The target is the 2'-5' RNA ligase from Cyclobacteriaceae.

Target sequence: MADLQKYFLAILPPKDFGEQVHDLKLSLKEEFGVKYALKSPAHITLKMPFLYNSNKEGRLVEALKNFNQGFSPFPLSIRGVDQFRRRVLFLSVAKQPKLFELQDGLRIFGKRGLKLNLELSDTNYHPHLTVAFQDIKKEQFDSIRSRVEKAGLEVDYKVGSYYLLKRINGLWEPQTEIFLAET

Starting minibinder sequence: NSSEEDDDELDDEMEQLEEQLAQLESALERKSRSGGSKDRGDIEKIEDQLDALFDQLQELRQRRNR

Predicted starting complex, target first:
């Protein structure tokens, strides 16, 4: 019997940086009441959420491991603050061709090999690390952006894996780290 | 199932669509500022995607309000 659950694929930044982002999100909640971004860890989406039979989660992970043999680790830079309209505030991700190649491959493989639904952000990819969205009041937007800029969060690191995340009790929880090829 | 968990799932879907909407609207703004005939095809594609997103969001809002 199928047990459909929500999953998505994302790069998680290094643990220390993720904790800094989490602390920023907590301060935004305390100062401004914005809290929706706390439903997930710090992440950069590779494949937008999809439904999948949780009884076959192991098969999904194995298929992704095999697919990943075509992709090697790559450097990534997260720095700067930008926005989508006046509704989403995020940390910017520097343009990295290898990131776009990985995302494009996962989009195609997800649709054709895994029969996953495509979302529009999968086909119009703009990598970013969201720090606030959904519950930003109009009068607070500029103050929140200034607070995020003041935090000055940035990191340079090598991406060697991404994660399968699962929606559990209204929160996104990392389930499995899925490595890229060693070379 | 019309339960509190179904309403939470609708809220989650609406949250995800609204972030995608904001991202796509920003992409359209960038393309419109650059101009040129190559961007016209991309702009039309993005506009079609926005129309689809608005339809999805309106459907979810109607289900949420029922």
């Amino acid at each position: 019997m199928a047990d459909l659950q929500k999953y998505f694929l994302a790069i998680l930044p290094p643990k220390d940086f993720g904790e800094q982002v989490h602390d920023l999100k907590l301060s935004l909640k305390e100062e401004f009441g914005v809290k929706y971004a706390l439903k997930s860890p710090a992440h950069i989406t590779l494949k937008m959420p999809f439904l999948y039979n949780s009884n076959k989660e192991g098969r999904l992970v194995e298929a992704l491991k095999n697919f990943n043999q075509g992709f090697s680790p790559f450097p990534l830079s997260i720095r700067g603050v930008d926005q989508f309209r006046r509704r989403v505030l995020f940390l910017s991700v520097a343009k990295q061709p290898k990131l776009f190649e990985l995302q494009d491959g996962l989009r195609i493989f997800g649709k054709r090999g895994l029969k996953l639904n495509l979302e529009l952000s999968d086909t119009n990819y703009h990598p970013h690390l969201t720090v606030a969205f959904q519950d930003i009041k109009k009068e607070q937007f500029d103050s929140i952006r200034s607070r995020v800029e003041k935090a000055g969060l940035e990191v340079d690191y090598k991406v060697g894996s991404y994660y399968l995340l699962k929606r559990i009790n209204g929160l996104w929880e990392p389930q499995t780290e899925i490595f890229l090829a060693e070379t | 199932n019309s339960s509190e968990e179904d309403d939470d799932e609708l809220d989650d879907e609406m949250e995800q669509l609204e972030e995608q909407l904001a991202q796509l609207e920003s992409a359209l703004e960038r393309k419109s500022r650059s101009g040129g005939s190559k961007d016209r095809g991309d702009i039309e594609k993005i506009e079609d995607q926005l129309d689809a997103l608005f339809d999805q969001l309106q459907e979810l809002r109607q289900r949420r309000n029922r």

All structures and binding effects described here come from computation, not from experiment.

The first variant, L21I/E25H, is predicted to weaken binding. In the starting binder, L21 rests against target R87, while E25 forms salt bridges with target R85 and R87. The variant cannot be placed reliably, so its contacts are unknown, but removing a negative charge beside two arginines is a plausible cost. The starting design remains the parent sequence.

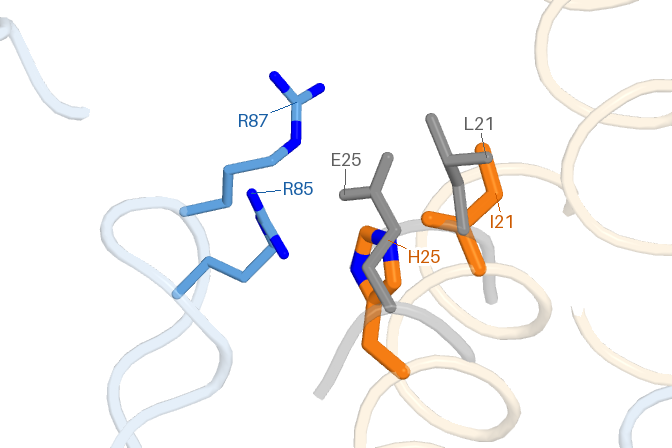
L21I/E25H near target R85 and R87, with old side chains gray, new ones orange and target residues blue. Each close-up shows one of several predicted models, with close polar atoms joined by dashes; the description keeps to bonds found in a majority of the models.

With E15A/Q56R, predicted binding is greatly improved. On the binder's first helix, A15 gives up the glutamate's salt bridge to target K39 but still touches target Y36 and Q134, and binder E19 gains contact with target F133. On the second helix, R56 pairs with target E119, where glutamine had no stable partner. A closer fit, the new charge pair or both could be responsible. This variant becomes the parent sequence.

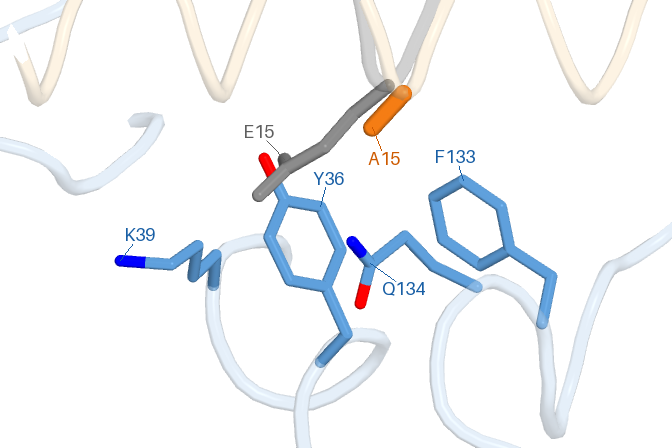
E15A with target Y36, K39, F133 and Q134.

E18D/E19D/S26T/R56K is predicted to be harmful. Aspartate keeps glutamate's charge but has less reach: D18 loses the salt bridge to target R87, and D19 loses hydrogen bonds to target H128 and T130. K56 lets go of target E119, while T26 preserves serine's contacts. Even conservative mutations can break interactions that depend on length and geometry.

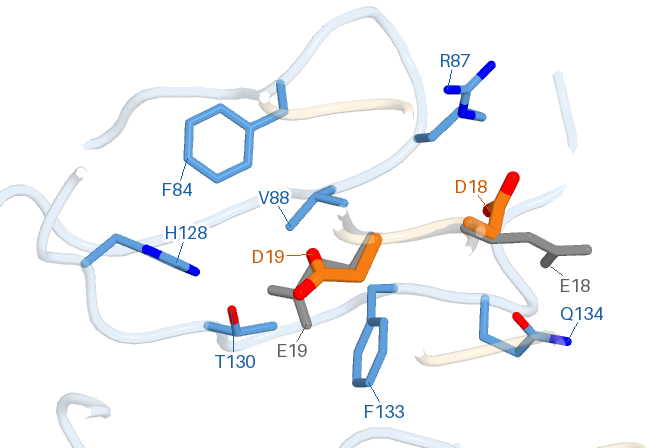
E18D/E19D with target R87, H128, T130 and F133.

Predicted binding is also reduced for E9L/E19N/E29V/R56K. L9 cannot form the salt bridges to target K6 and R167, N19 loses the hydrogen bonds to target H128 and T130, and K56 again misses target E119. Binder position 29 stays peripheral. Several polar links vanish together, so their individual costs are unclear.

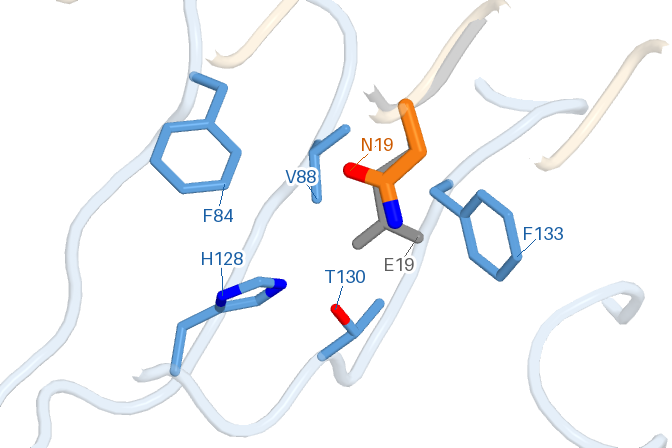
E19N with target V88, H128, T130 and F133.

The variant Q23H/E29D is predicted to weaken binding sharply. H23 retains glutamine's hydrogen bonds to target S121 and the N124 backbone and packs more broadly, while D29 gains a salt bridge to target R85. Binder D12 does lose its pairing with target K6, but the contacts do not readily explain so large a drop.

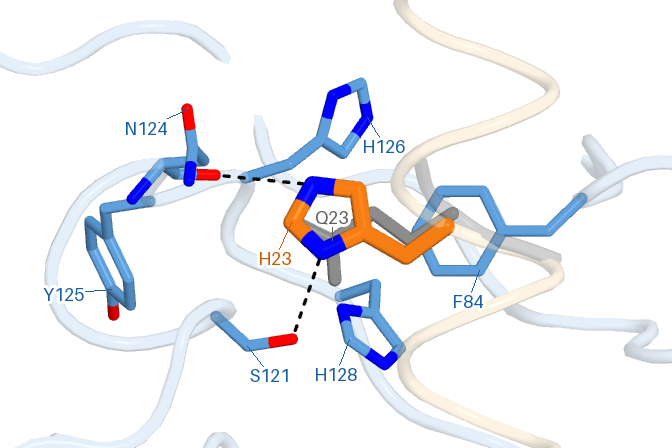
Q23H among target F84, S121, N124 and H126.

Q23L/E25K reduces predicted binding. L23 still lies against target F84 and H126, but its hydrocarbon side chain cannot hydrogen-bond to target S121 or N124. K25 maintains contact with target R85, although it now brings like charges together. Either change could account for the decline.

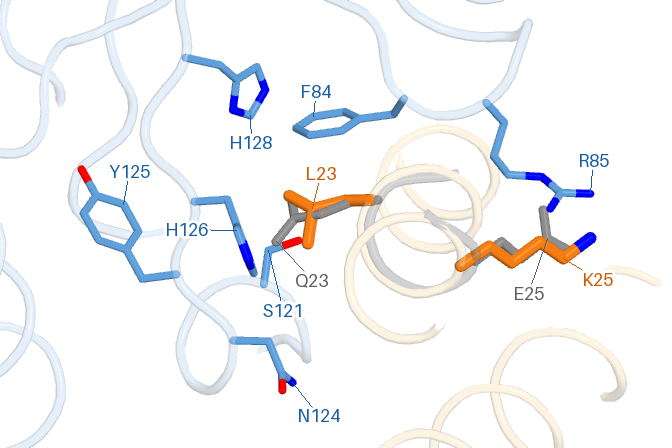
Q23L/E25K with target F84, R85, S121 and H126.

For Q16Y/E19Q, predicted binding is much reduced. Y16 extends from target P49 to M48 and hydrogen-bonds to target E119. The neutral Q19 keeps its bond to target H128 but loses target T130 and V88, and binder D12 trades contacts at target K6 and R167 for Y36 and K39. The larger ring's added contacts apparently do not make up for these rearrangements.

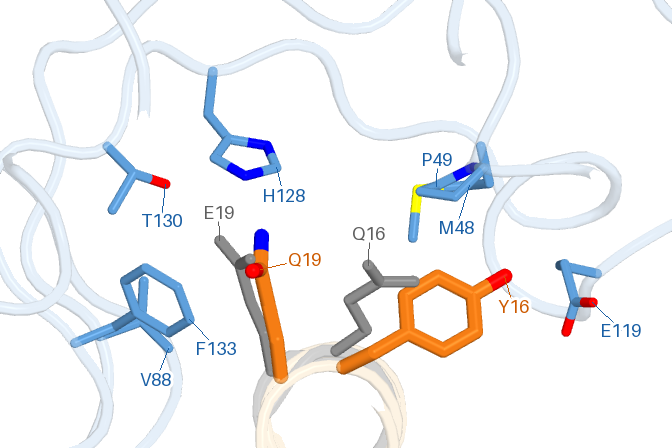
Q16Y/E19Q with target M48, P49, E119, H128 and T130.

A15E/Q23L is predicted to be very harmful. No dependable bound structure emerges, but the mutations return a longer, charged side chain to the spot beside target Y36 and Q134 and remove the hydrogen-bonding group of binder Q23. The drop exceeds that of Q23L/E25K, which suggests, without isolating it, that alanine at 15 matters.

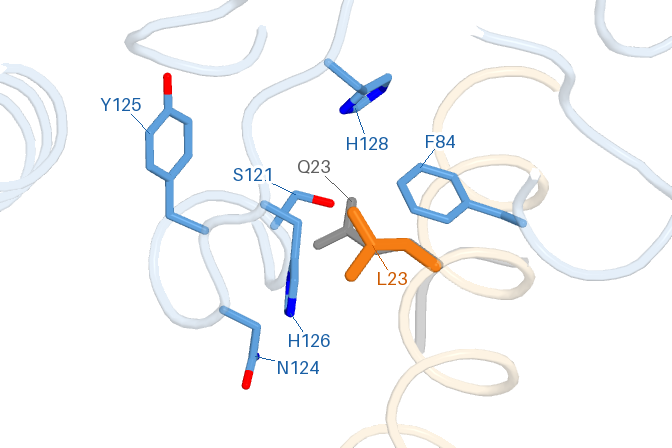
Q23L beside target F84, S121, N124 and H126.

The combination E18A/Q23M/E25H/Q49I is predicted to weaken binding. A18 loses the salt bridge to target R87. M23 and I49 preserve packing, but M23 gives up hydrogen bonds to target S121 and N124, and I49 its bond to N124. H25 remains against target R85. Nonpolar contact alone seems a poor replacement for this set of polar interactions.

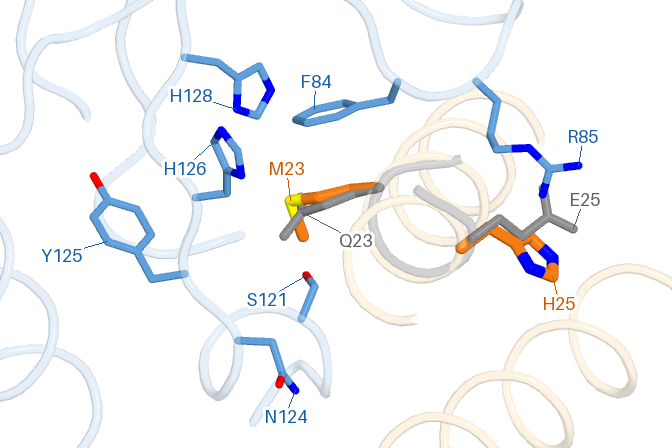
Q23M/E25H with target F84, R85, S121 and H126.

Predicted binding falls steeply with D12S/E19Y/E25K/L53V. In the parent sequence, D12 pairs with target K6 and R167, E19 sits against target V88 and F133, and L53 touches target L120. The variant's placement is uncertain, so lost charge pairing, crowding by tyrosine, reduced packing by valine and repulsion between K25 and target R85 are only possibilities.

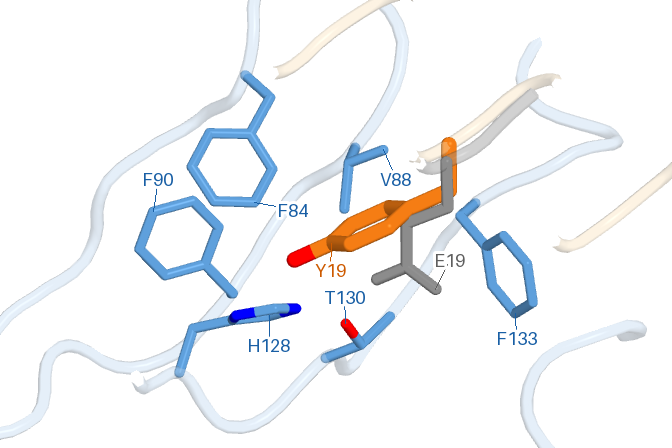
E19Y, overlaid on the parent sequence's pose, with target V88, H128, T130 and F133.

M14I/E19L/Q23H/S26T is predicted to be helpful. L19 keeps contact with target F133 despite giving up the hydrogen bonds to target H128 and T130. H23 lays its ring against target F84, S121, N124 and H126 while preserving glutamine's hydrogen bonds. T26, like serine, touches target F84 and bonds to the R85 backbone. I14 only grazes target Q134, and binder R30 gains a salt bridge to target D82.

This variant becomes the parent sequence. Both Q23H and S26T appeared earlier in variants that fared worse, so a combination's result is no verdict on each member. One possible contribution is that leucine is cheaper to bury beside target F133 than a polar group, and less bulky than tyrosine, but no mutation can be credited alone.

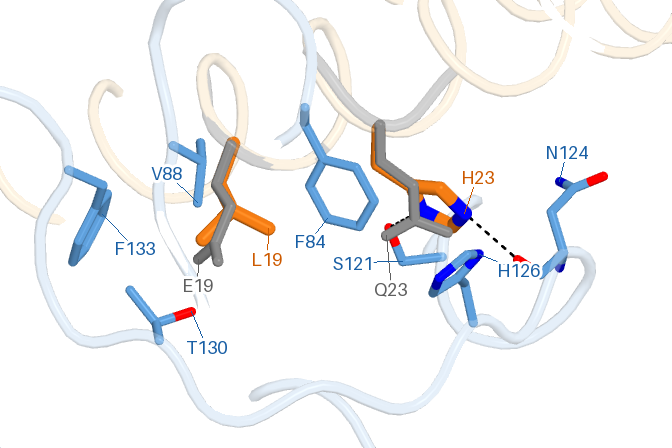
E19L/Q23H with target F84, S121, N124, H126 and F133.

Against the new parent sequence, E9W/Q20Y/H23L/E25D is predicted to weaken binding greatly. It removes the charge that pairs with target K6 and R167, the amide that bonds to target E119 and the L120 and S121 backbone, and the polar ring of binder H23. The new contacts cannot be modelled with confidence, but losing so many anchors is a likely cause.

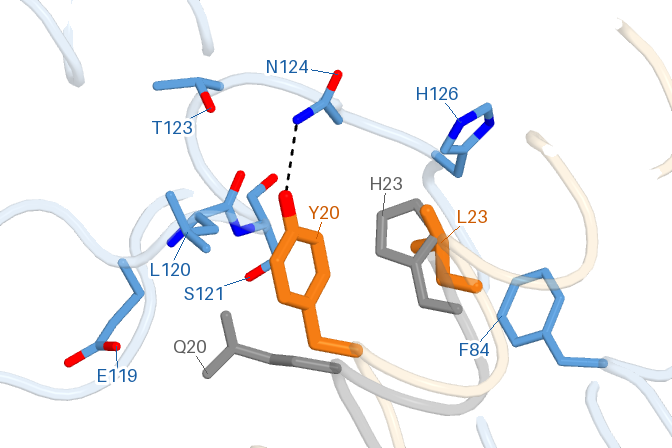
Q20Y/H23L with target E119, L120, S121, N124 and H126.

Q16N/L24F/S34A/G36Y leaves predicted binding much reduced. F24 touches target L120 and N124 just as leucine did, N16 remains marginal, and binder positions 34 and 36 make no lasting contact. Yet the binder shifts, and its E9 and D12 lose interactions with target R167, as does its E18 with target Q134. The bulkier ring or the loss of a flexible loop glycine might drive that movement.

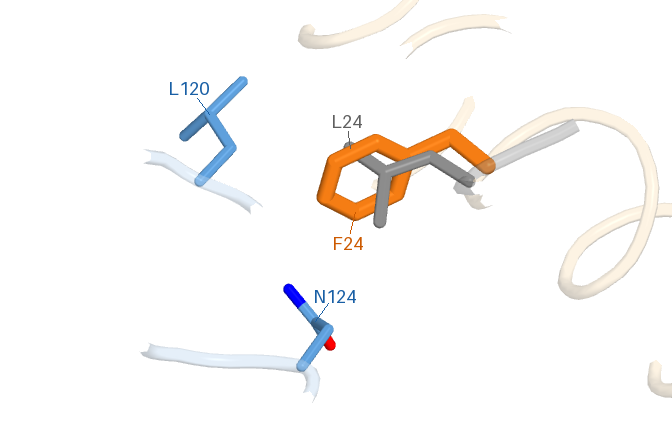
L24F beside target L120 and N124.

The variant D8T/I14D/A15H/E18Q is predicted to be strongly harmful. In the parent sequence, D8 and I14 only brush the target, A15 fits against target Y36 and Q134, and E18 hydrogen-bonds to Q134. There is no trustworthy structure to inspect, but the result, like that of the A15E variant, is consistent with limited room at binder position 15.

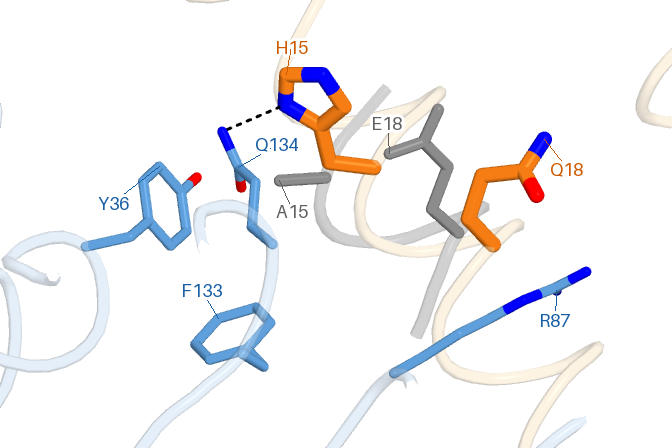
A15H/E18Q with target Y36, R87, F133 and Q134.

With I14T/L17K/H23N/E25Y, predicted binding is greatly reduced. Binder positions 14 and 17 had little contact to lose. Asparagine, however, is smaller than the histidine lying against target F84 and H126, and tyrosine cannot replace the salt bridge from binder E25 to target R87. These explanations are tentative because the variant has no reliable binding position.

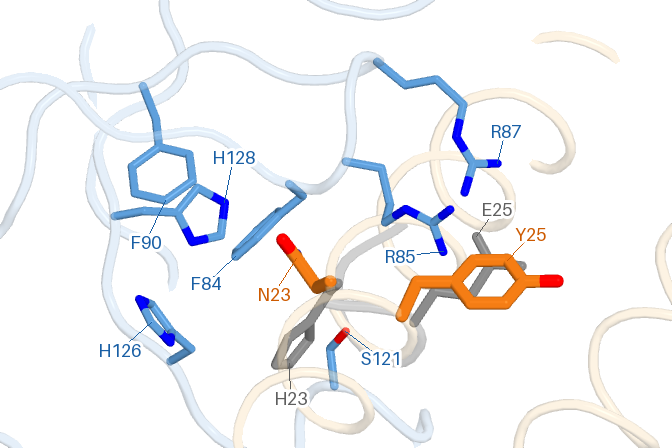
H23N/E25Y, overlaid on the parent sequence's pose, with target F84, R85, R87 and H126.

E18V/E25D is predicted to weaken binding. V18 loses the hydrogen bond to target Q134 and hardly reaches the surface, while the shorter D25 switches its salt bridge from target R87 to R85. Neither position now pairs with R87, which may add to the cost of the missing hydrogen bond.

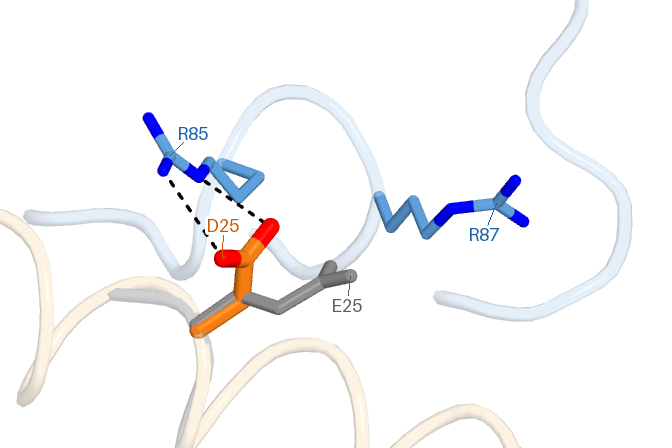
E25D with target R85 and R87.

A large loss of predicted binding follows E13D/I14S/A22E/T26V. Binder positions 13 and 14 are peripheral, but A22 sits against target F84 and R87, where glutamate may not fit despite its complementary charge. Valine resembles threonine in shape yet lacks the hydroxyl for bonding to the target R85 backbone. The modelled complex is too uncertain to confirm either idea.

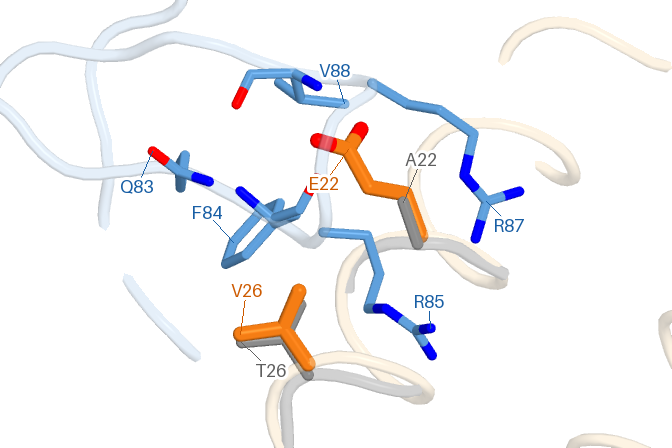
A22E/T26V, overlaid on the parent sequence's pose, with target F84, R85 and R87.

The best design overall carries M14I/E15A/E19L/Q23H/S26T/Q56R. Its interface is confidently modelled, and its predicted binding is far stronger than that of the starting design.

Final sequence: NSSEEDDDELDDEIAQLELQLAHLETALERKSRSGGSKDRGDIEKIEDQLDALFDRLQELRQRRNR

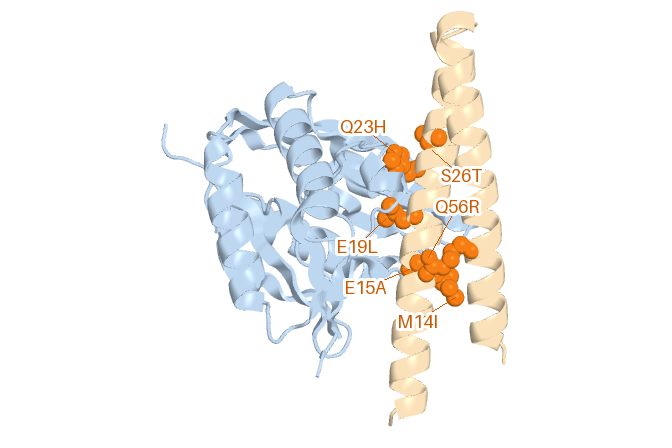
The final complex, with the target pale blue, the binder pale orange and side chains that differ from the start as orange spheres.

For this target, the predictions favor a binder whose first helix carries most of the interface. At its center, they favor side chains that both pack and hydrogen-bond: Q20 and H23 along the target stretch from E119 to H126, and a small hydroxyl-bearing residue at 26 beside target F84 and R85. Alanine suits binder positions 15 and 22. Leucine at 19 meets target F133 in the best combination, while binder L24, Q49 and L53 gather around target L120. Binder R56 arrived with the largest gain, although its salt bridge to target E119 is not among the final design's main contacts.

Around this center, the predictions favor complementary charges and polar partners: acids at binder positions 9 and 12 for target K6 and R167, glutamates at 18 and 25 for target Q134, R85 and R87, and arginine at 30 for target D82. Since every variant changed several residues, the things to avoid are inferences: enlarging positions 15, 20, 22 or 24, placing tyrosine or a shorter polar residue at 19, making 23 purely hydrophobic, and shortening, neutralizing or reversing the acids that face the target's arginines.